User: The target is a restriction endonuclease PLD domain-containing protein from Mycoplasma ovis, possibly a single domain of it.

Target sequence: MEDEVLVTSICTFLEEQEQELLNDRFREELKKSDRLEISVGFCSYESLRELEKLILQMNIKKVCVILGMYYFNGFPEPLHKFTLEMNERWMKAGIGEIRLVHAWKYHVKLYCFFRNNQIFSAIFGSPNLSFLTERPVNHKAQKEMACLIKEPKNSQVFQNI

Starting antibody Fv: VH: EVQLVESGGGLVQPGGSLRLSCAASGFTLDDYSIHWVRQAPGKGLEWVAYILTYIDNTDYADSVKGRFTISADTSKNTAYLQMNSLRAEDTAVYYCSRPKTPLISVGYFAYWGQGTLVTVSS VL: DIQMTQSPSSLSASVGDRVTITCRASQAIDKYLAWYQQKPGKAPKLLIYAASKLQSGVPSRFSGSGSGTDFTLTISSLQPEDFATYYCQSSYKYATFGQGTKVEIK

Reply: The structures and binding effects here are a prediction model's presumably reasonable guesses, not measurements.

User: Numbering each chain sequentially, with H: and L: for the antibody chains and no prefix for the target, what do H:Tyr54→Arg, H:Leu103→Gly and H:Ile104→Val do together?

Reply: This variant scores far below the starting design, which remains the template. Originally, H:Tyr54 in CDR-H2 hydrogen-bonds to Glu52 and Arg89, while in CDR-H3, H:Leu103 rests against Arg89 and H:Ile104 grazes Ile95. The variant has no reliable binding pose, and the loss cannot be assigned to one mutation.

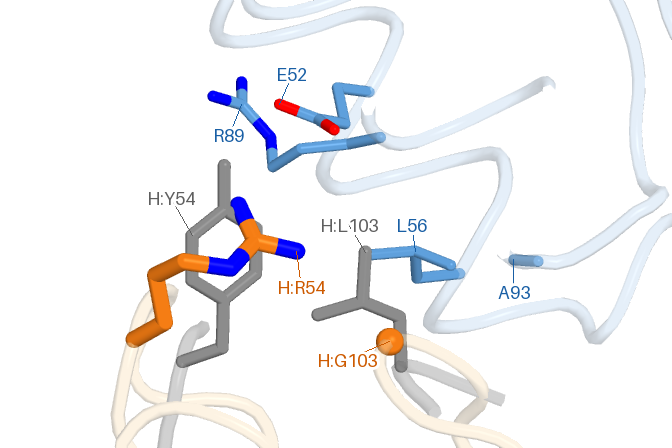
H:Tyr54→Arg and H:Leu103→Gly, with old side chains gray, new ones orange, and target residues Glu52, Leu56, Arg89 and Ala93 blue. Each close-up shows one of several predicted models, with close polar atoms joined by dashes; only those that persist from model to model count as bonds in the text.

User: What about L:Ile29→Lys, L:Asp30→Glu and L:Ser91→Arg?

Reply: Predicted binding is far weaker. The two CDR-L1 residues only skim the loop around Asn116, whereas L:Ser91 in CDR-L3 hydrogen-bonds through its backbone to Asn59 and Lys61. That makes the new arginine a suspect, though the variant cannot be placed with confidence.

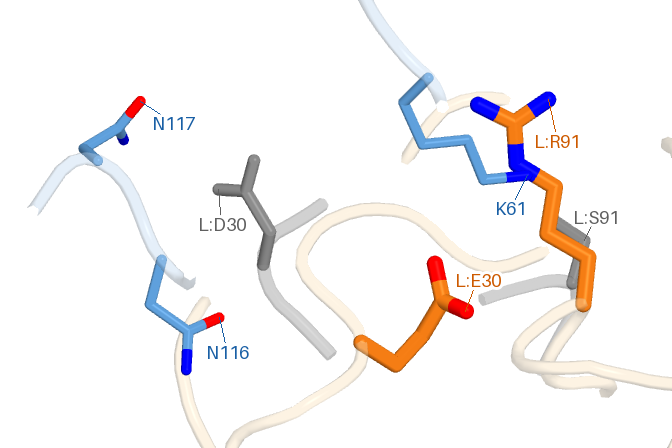
L:Ser91→Arg and L:Asp30→Glu, overlaid on the template's pose near Lys61, Asn116 and Asn117.

User: And L:Ser91→Gln alone?

Reply: It is expected to hurt badly, and no dependable pose emerges. Glutamine could in principle make the same backbone bonds, so the likely problem is size: a longer side chain may push the loop out of position.

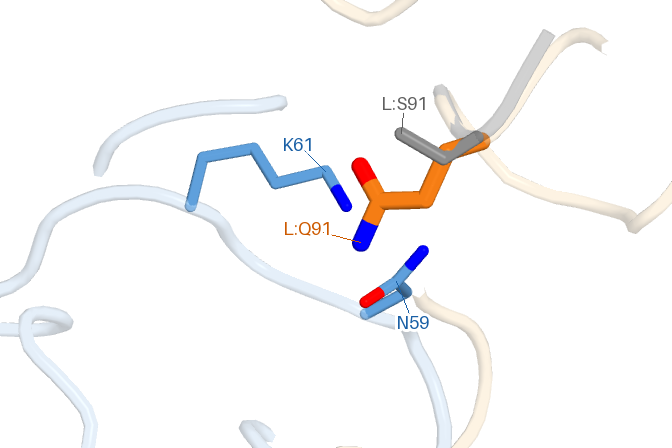
L:Ser91→Gln beside Asn59 and Lys61.

User: How does H:Tyr54→Arg fare by itself?

Reply: It scores below the template. The tyrosine lies against Glu52, Leu56 and Arg89. Arginine might pair with Glu52, but it removes the ring and brings positive charge near Arg89. Either could matter, as the new pose is uncertain.

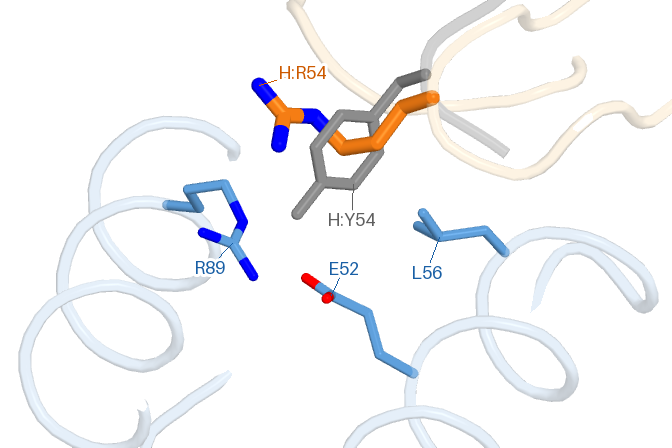
H:Tyr54→Arg with Glu52, Leu56 and Arg89.

User: What does H:Thr101→Trp do?

Reply: Predicted binding becomes much weaker. This CDR-H3 threonine sits against Ala93 on a target helix. The variant has no clear placement, plausibly because the bulky indole cannot fit there.

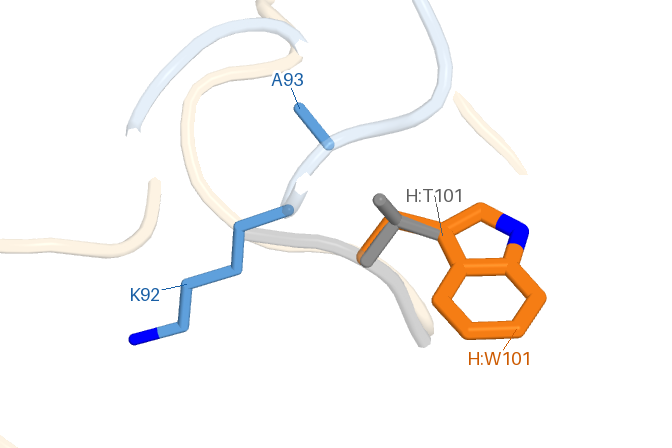
H:Thr101→Trp near Lys92 and Ala93.

User: And L:Tyr92→Ala?

Reply: That scores far below the template, without a trustworthy pose. The tyrosine presses against Asp34 and hydrogen-bonds to it, while its backbone bonds to Asn59. Alanine lacks both ring and hydroxyl, suggesting that the backbone alone is not enough.

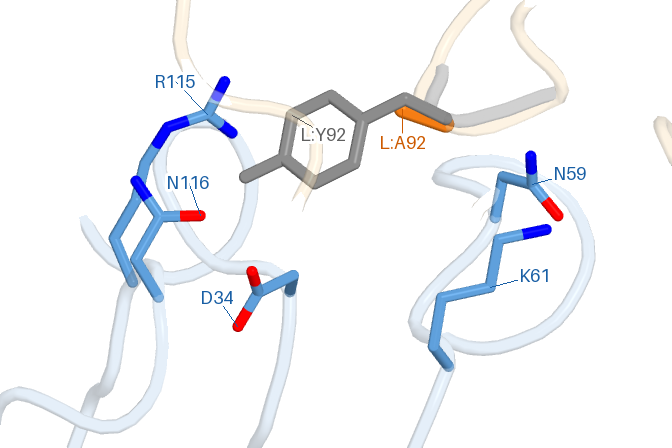
L:Tyr92→Ala among Asp34, Asn59, Lys61, Arg115 and Asn116.

User: What happens with H:Ile104→Val on its own?

Reply: It is expected to hurt. Isoleucine only brushes Ile95, yet removing one carbon leaves the pose in doubt. The contacts do not explain this.

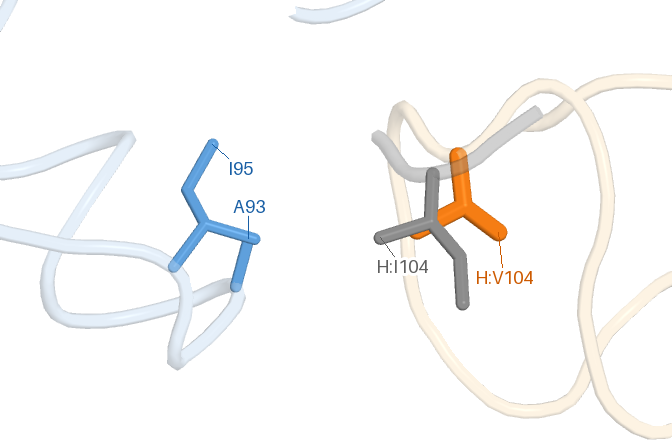
H:Ile104→Val near Ala93 and Ile95.

User: How about H:Tyr54→Phe?

Reply: Predicted binding is about unchanged, so the template keeps tyrosine. Phenylalanine gives up the hydrogen bonds but still lies against Glu52, Leu56 and Arg89, and elsewhere L:Gln27 gains a hydrogen bond to Arg115. Set beside the arginine variant, this suggests that the ring matters more than the hydroxyl.

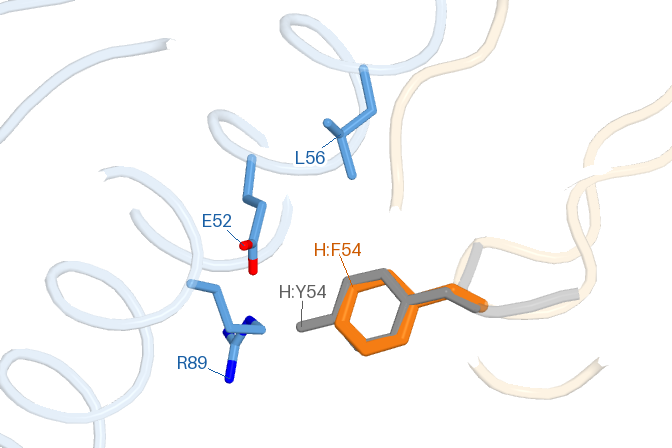
H:Tyr54→Phe with Glu52, Leu56 and Arg89.

User: And L:Tyr32→Leu?

Reply: The variant scores far below the template. This CDR-L1 tyrosine leans on Lys61, and a flat ring suits lysine's long chain and positive charge. Branched leucine probably cannot offer the same surface, and the model finds no convincing pose.

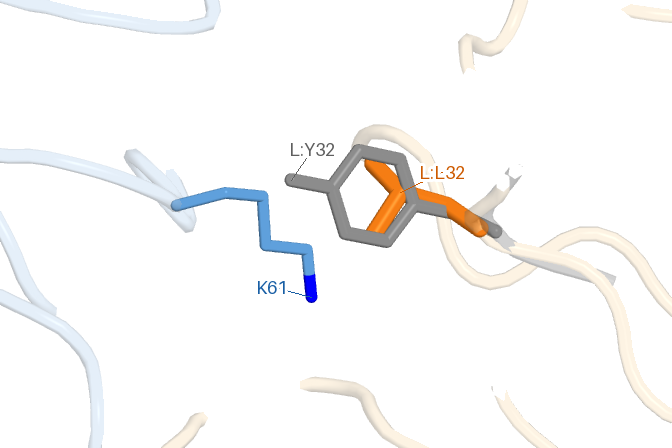
L:Tyr32→Leu beside Lys61.

User: What does H:Tyr50→Lys change?

Reply: It scores about level with the template and is not kept. Either residue at this CDR-H2 position makes only glancing contact with Gln57. H:Ser105 loses its hydrogen bond to the Leu56 backbone, hinting that this bond is dispensable.

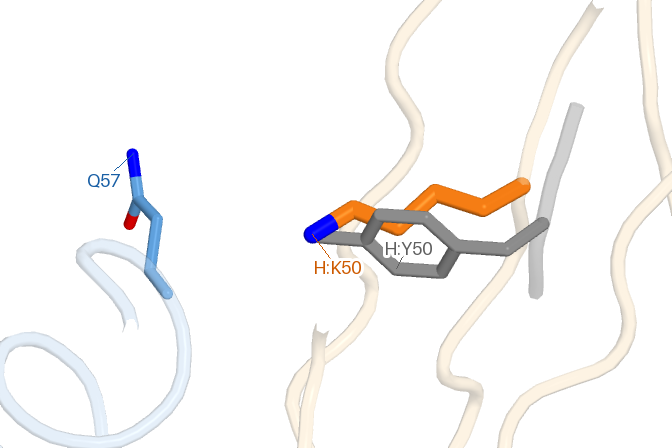
H:Tyr50→Lys near Gln57.

User: What about H:Leu103→Ile?

Reply: Predicted binding is stronger, and this variant becomes the template. Leucine rests only on Arg89, whereas isoleucine also meets Leu56 and Ala93. Branching closer to the backbone seems to fit the same hydrophobic volume more snugly among these helical residues.

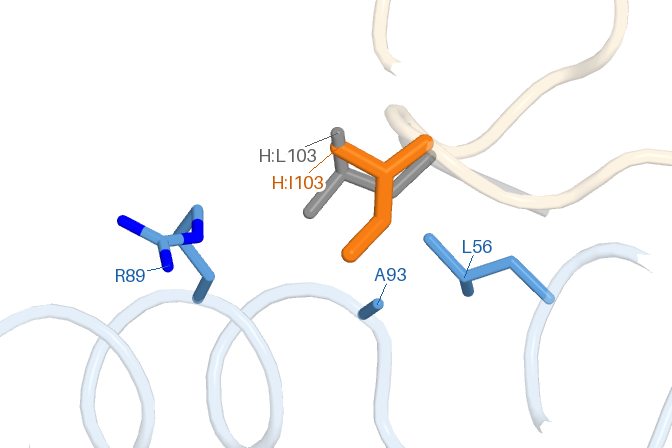
H:Leu103→Ile with Leu56, Arg89 and Ala93.

User: How do H:Tyr50→Ile, H:Tyr54→Phe and L:Tyr92→Met fare together?

Reply: They are expected to hurt greatly, and the pose is unresolved. H:Phe54 is tolerated alone in the earlier template. Methionine cannot reproduce the ring contact and hydrogen bond between L:Tyr92 and Asp34, which echoes the alanine variant, but H:Ile50 or the combination may also contribute.

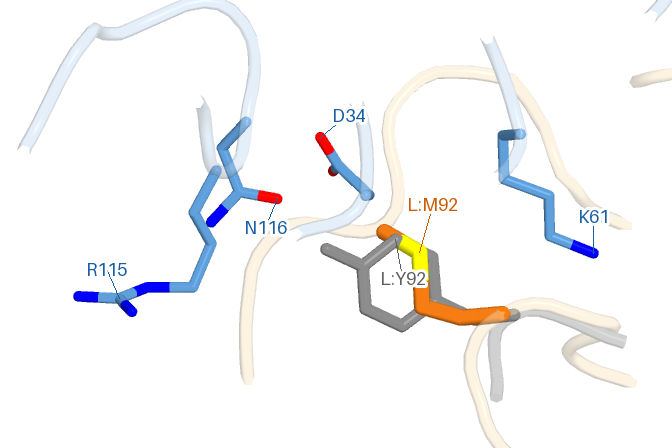
L:Tyr92→Met among Asp34, Lys61, Arg115 and Asn116.

User: And H:Asn57→Tyr?

Reply: This scores above the template and is carried forward. Both side chains lie against the target's Gln57, and the ring may offer it a broader surface from CDR-H2. The contacts alone do not explain the gain, since no new partner appears and H:Pro102 loses its contact with Lys92.

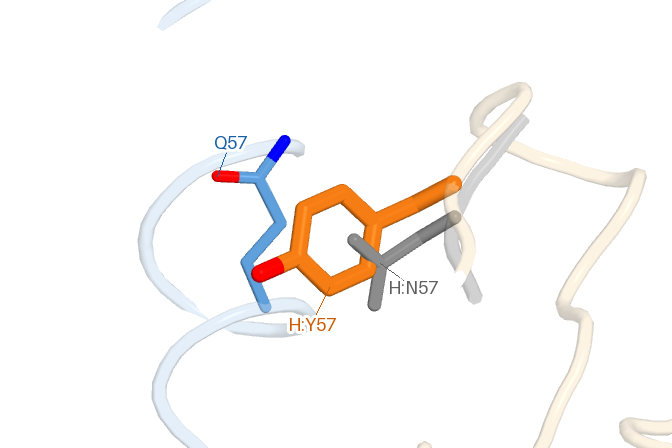
H:Asn57→Tyr beside the target's Gln57.

User: What comes of H:Pro102→Tyr, H:Ser105→Gly and L:Tyr94→Glu?

Reply: Together they are expected to help, and all three enter the template. Where proline only grazes Ala93, H:Tyr102 lies along Arg89 and Lys92, whose long, charged side chains suit an aromatic ring. H:Gly105 gives up serine's bond to the Leu56 backbone, and neither L:Tyr94 nor L:Glu94 contacts the target consistently. The new ring is a plausible contributor, but no variant isolates it.

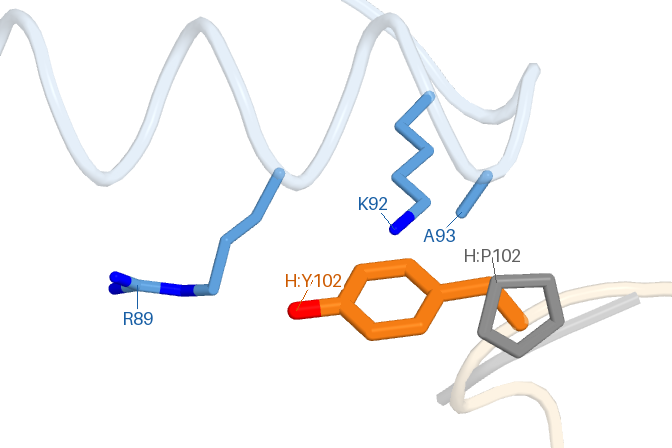
H:Pro102→Tyr with Arg89, Lys92 and Ala93.

User: What about H:Gly105→Ala?

Reply: Predicted binding stays about the same, so glycine remains. Both residues just skim Leu56. H:Tyr102 picks up a contact with Ala93, without an evident benefit.

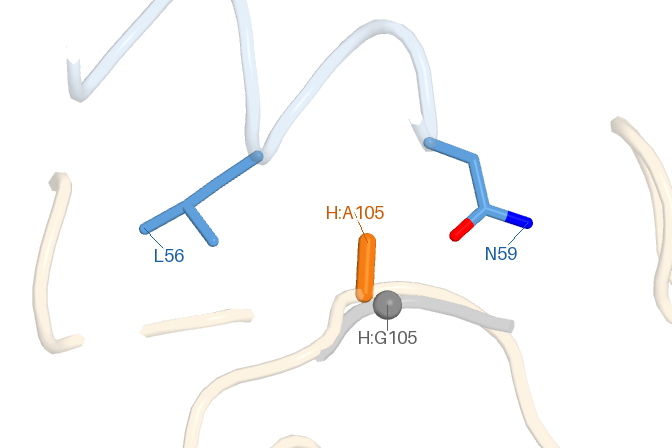
H:Gly105→Ala near Leu56 and Asn59.

User: And H:Ile55→Leu?

Reply: It scores below the template. Isoleucine in CDR-H2 spans Lys53, Leu56 and Gln57, while leucine keeps the first two and loses Gln57. H:Tyr102 again gains Ala93, apparently too little to compensate. Isoleucine's shape seems the closer match to this helix.

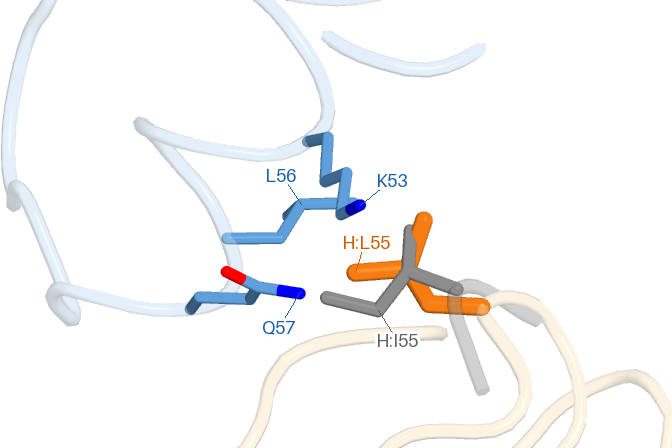
H:Ile55→Leu with Lys53, Leu56 and Gln57.

User: How about H:Leu52→Gly, H:Val106→Pro and L:Tyr32→Val?

Reply: Predicted binding is far weaker, with no credible pose, so the template stands. In it, H:Leu52 brushes Leu56, H:Val106 sits against Asn59 and L:Tyr32 supports Lys61. Losing that ring recalls L:Tyr32→Leu, though glycine and proline could also reshape their loops.

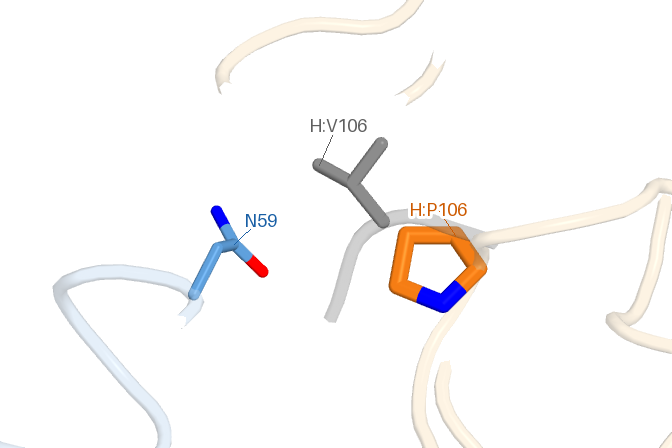
H:Val106→Pro, overlaid on the template's pose near Asn59.

User: Which design is best overall?

Reply: The one carrying H:Asn57→Tyr, H:Pro102→Tyr, H:Leu103→Ile, H:Ser105→Gly and L:Tyr94→Glu. It scores far above the start, and its interface is predicted with confidence.

Its sequence: VH: EVQLVESGGGLVQPGGSLRLSCAASGFTLDDYSIHWVRQAPGKGLEWVAYILTYIDYTDYADSVKGRFTISADTSKNTAYLQMNSLRAEDTAVYYCSRPKTYIIGVGYFAYWGQGTLVTVSS VL: DIQMTQSPSSLSASVGDRVTITCRASQAIDKYLAWYQQKPGKAPKLLIYAASKLQSGVPSRFSGSGSGTDFTLTISSLQPEDFATYYCQSSYKEATFGQGTKVEIK

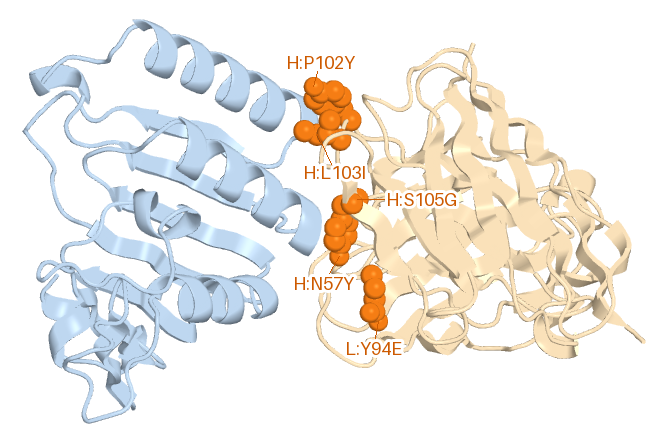
The final complex, with the target pale blue, the antibody pale orange and side chains that differ from the start as orange spheres.

User: What does this target want from a binder?

Reply: The predictions favor aromatic and branched hydrophobic heavy-chain residues against the target's helices. That means a ring, tyrosine or phenylalanine, at H:54 against Glu52, Leu56 and Arg89, isoleucines at H:55 and H:103 around Leu56, and tyrosine at H:57 on Gln57. The best design also lays H:Tyr102 along Arg89 and Lys92 and keeps the compact H:Thr101 on Ala93, while H:105 accepts glycine or alanine.

On the light chain, they favor L:Tyr32 on Lys61, L:Tyr92 bonded to Asp34 and Asn116, and a small serine at L:91, whose backbone bonds to Lys61. L:Lys93 bonds to the backbones of Ser33 and Met58, though no variant tests it.

They argue against bulk at H:101 or L:91, arginine at H:54, and removing the rings at L:32 or L:92. Even conservative swaps, such as leucine at H:55 or valine at H:104, are expected to weaken binding.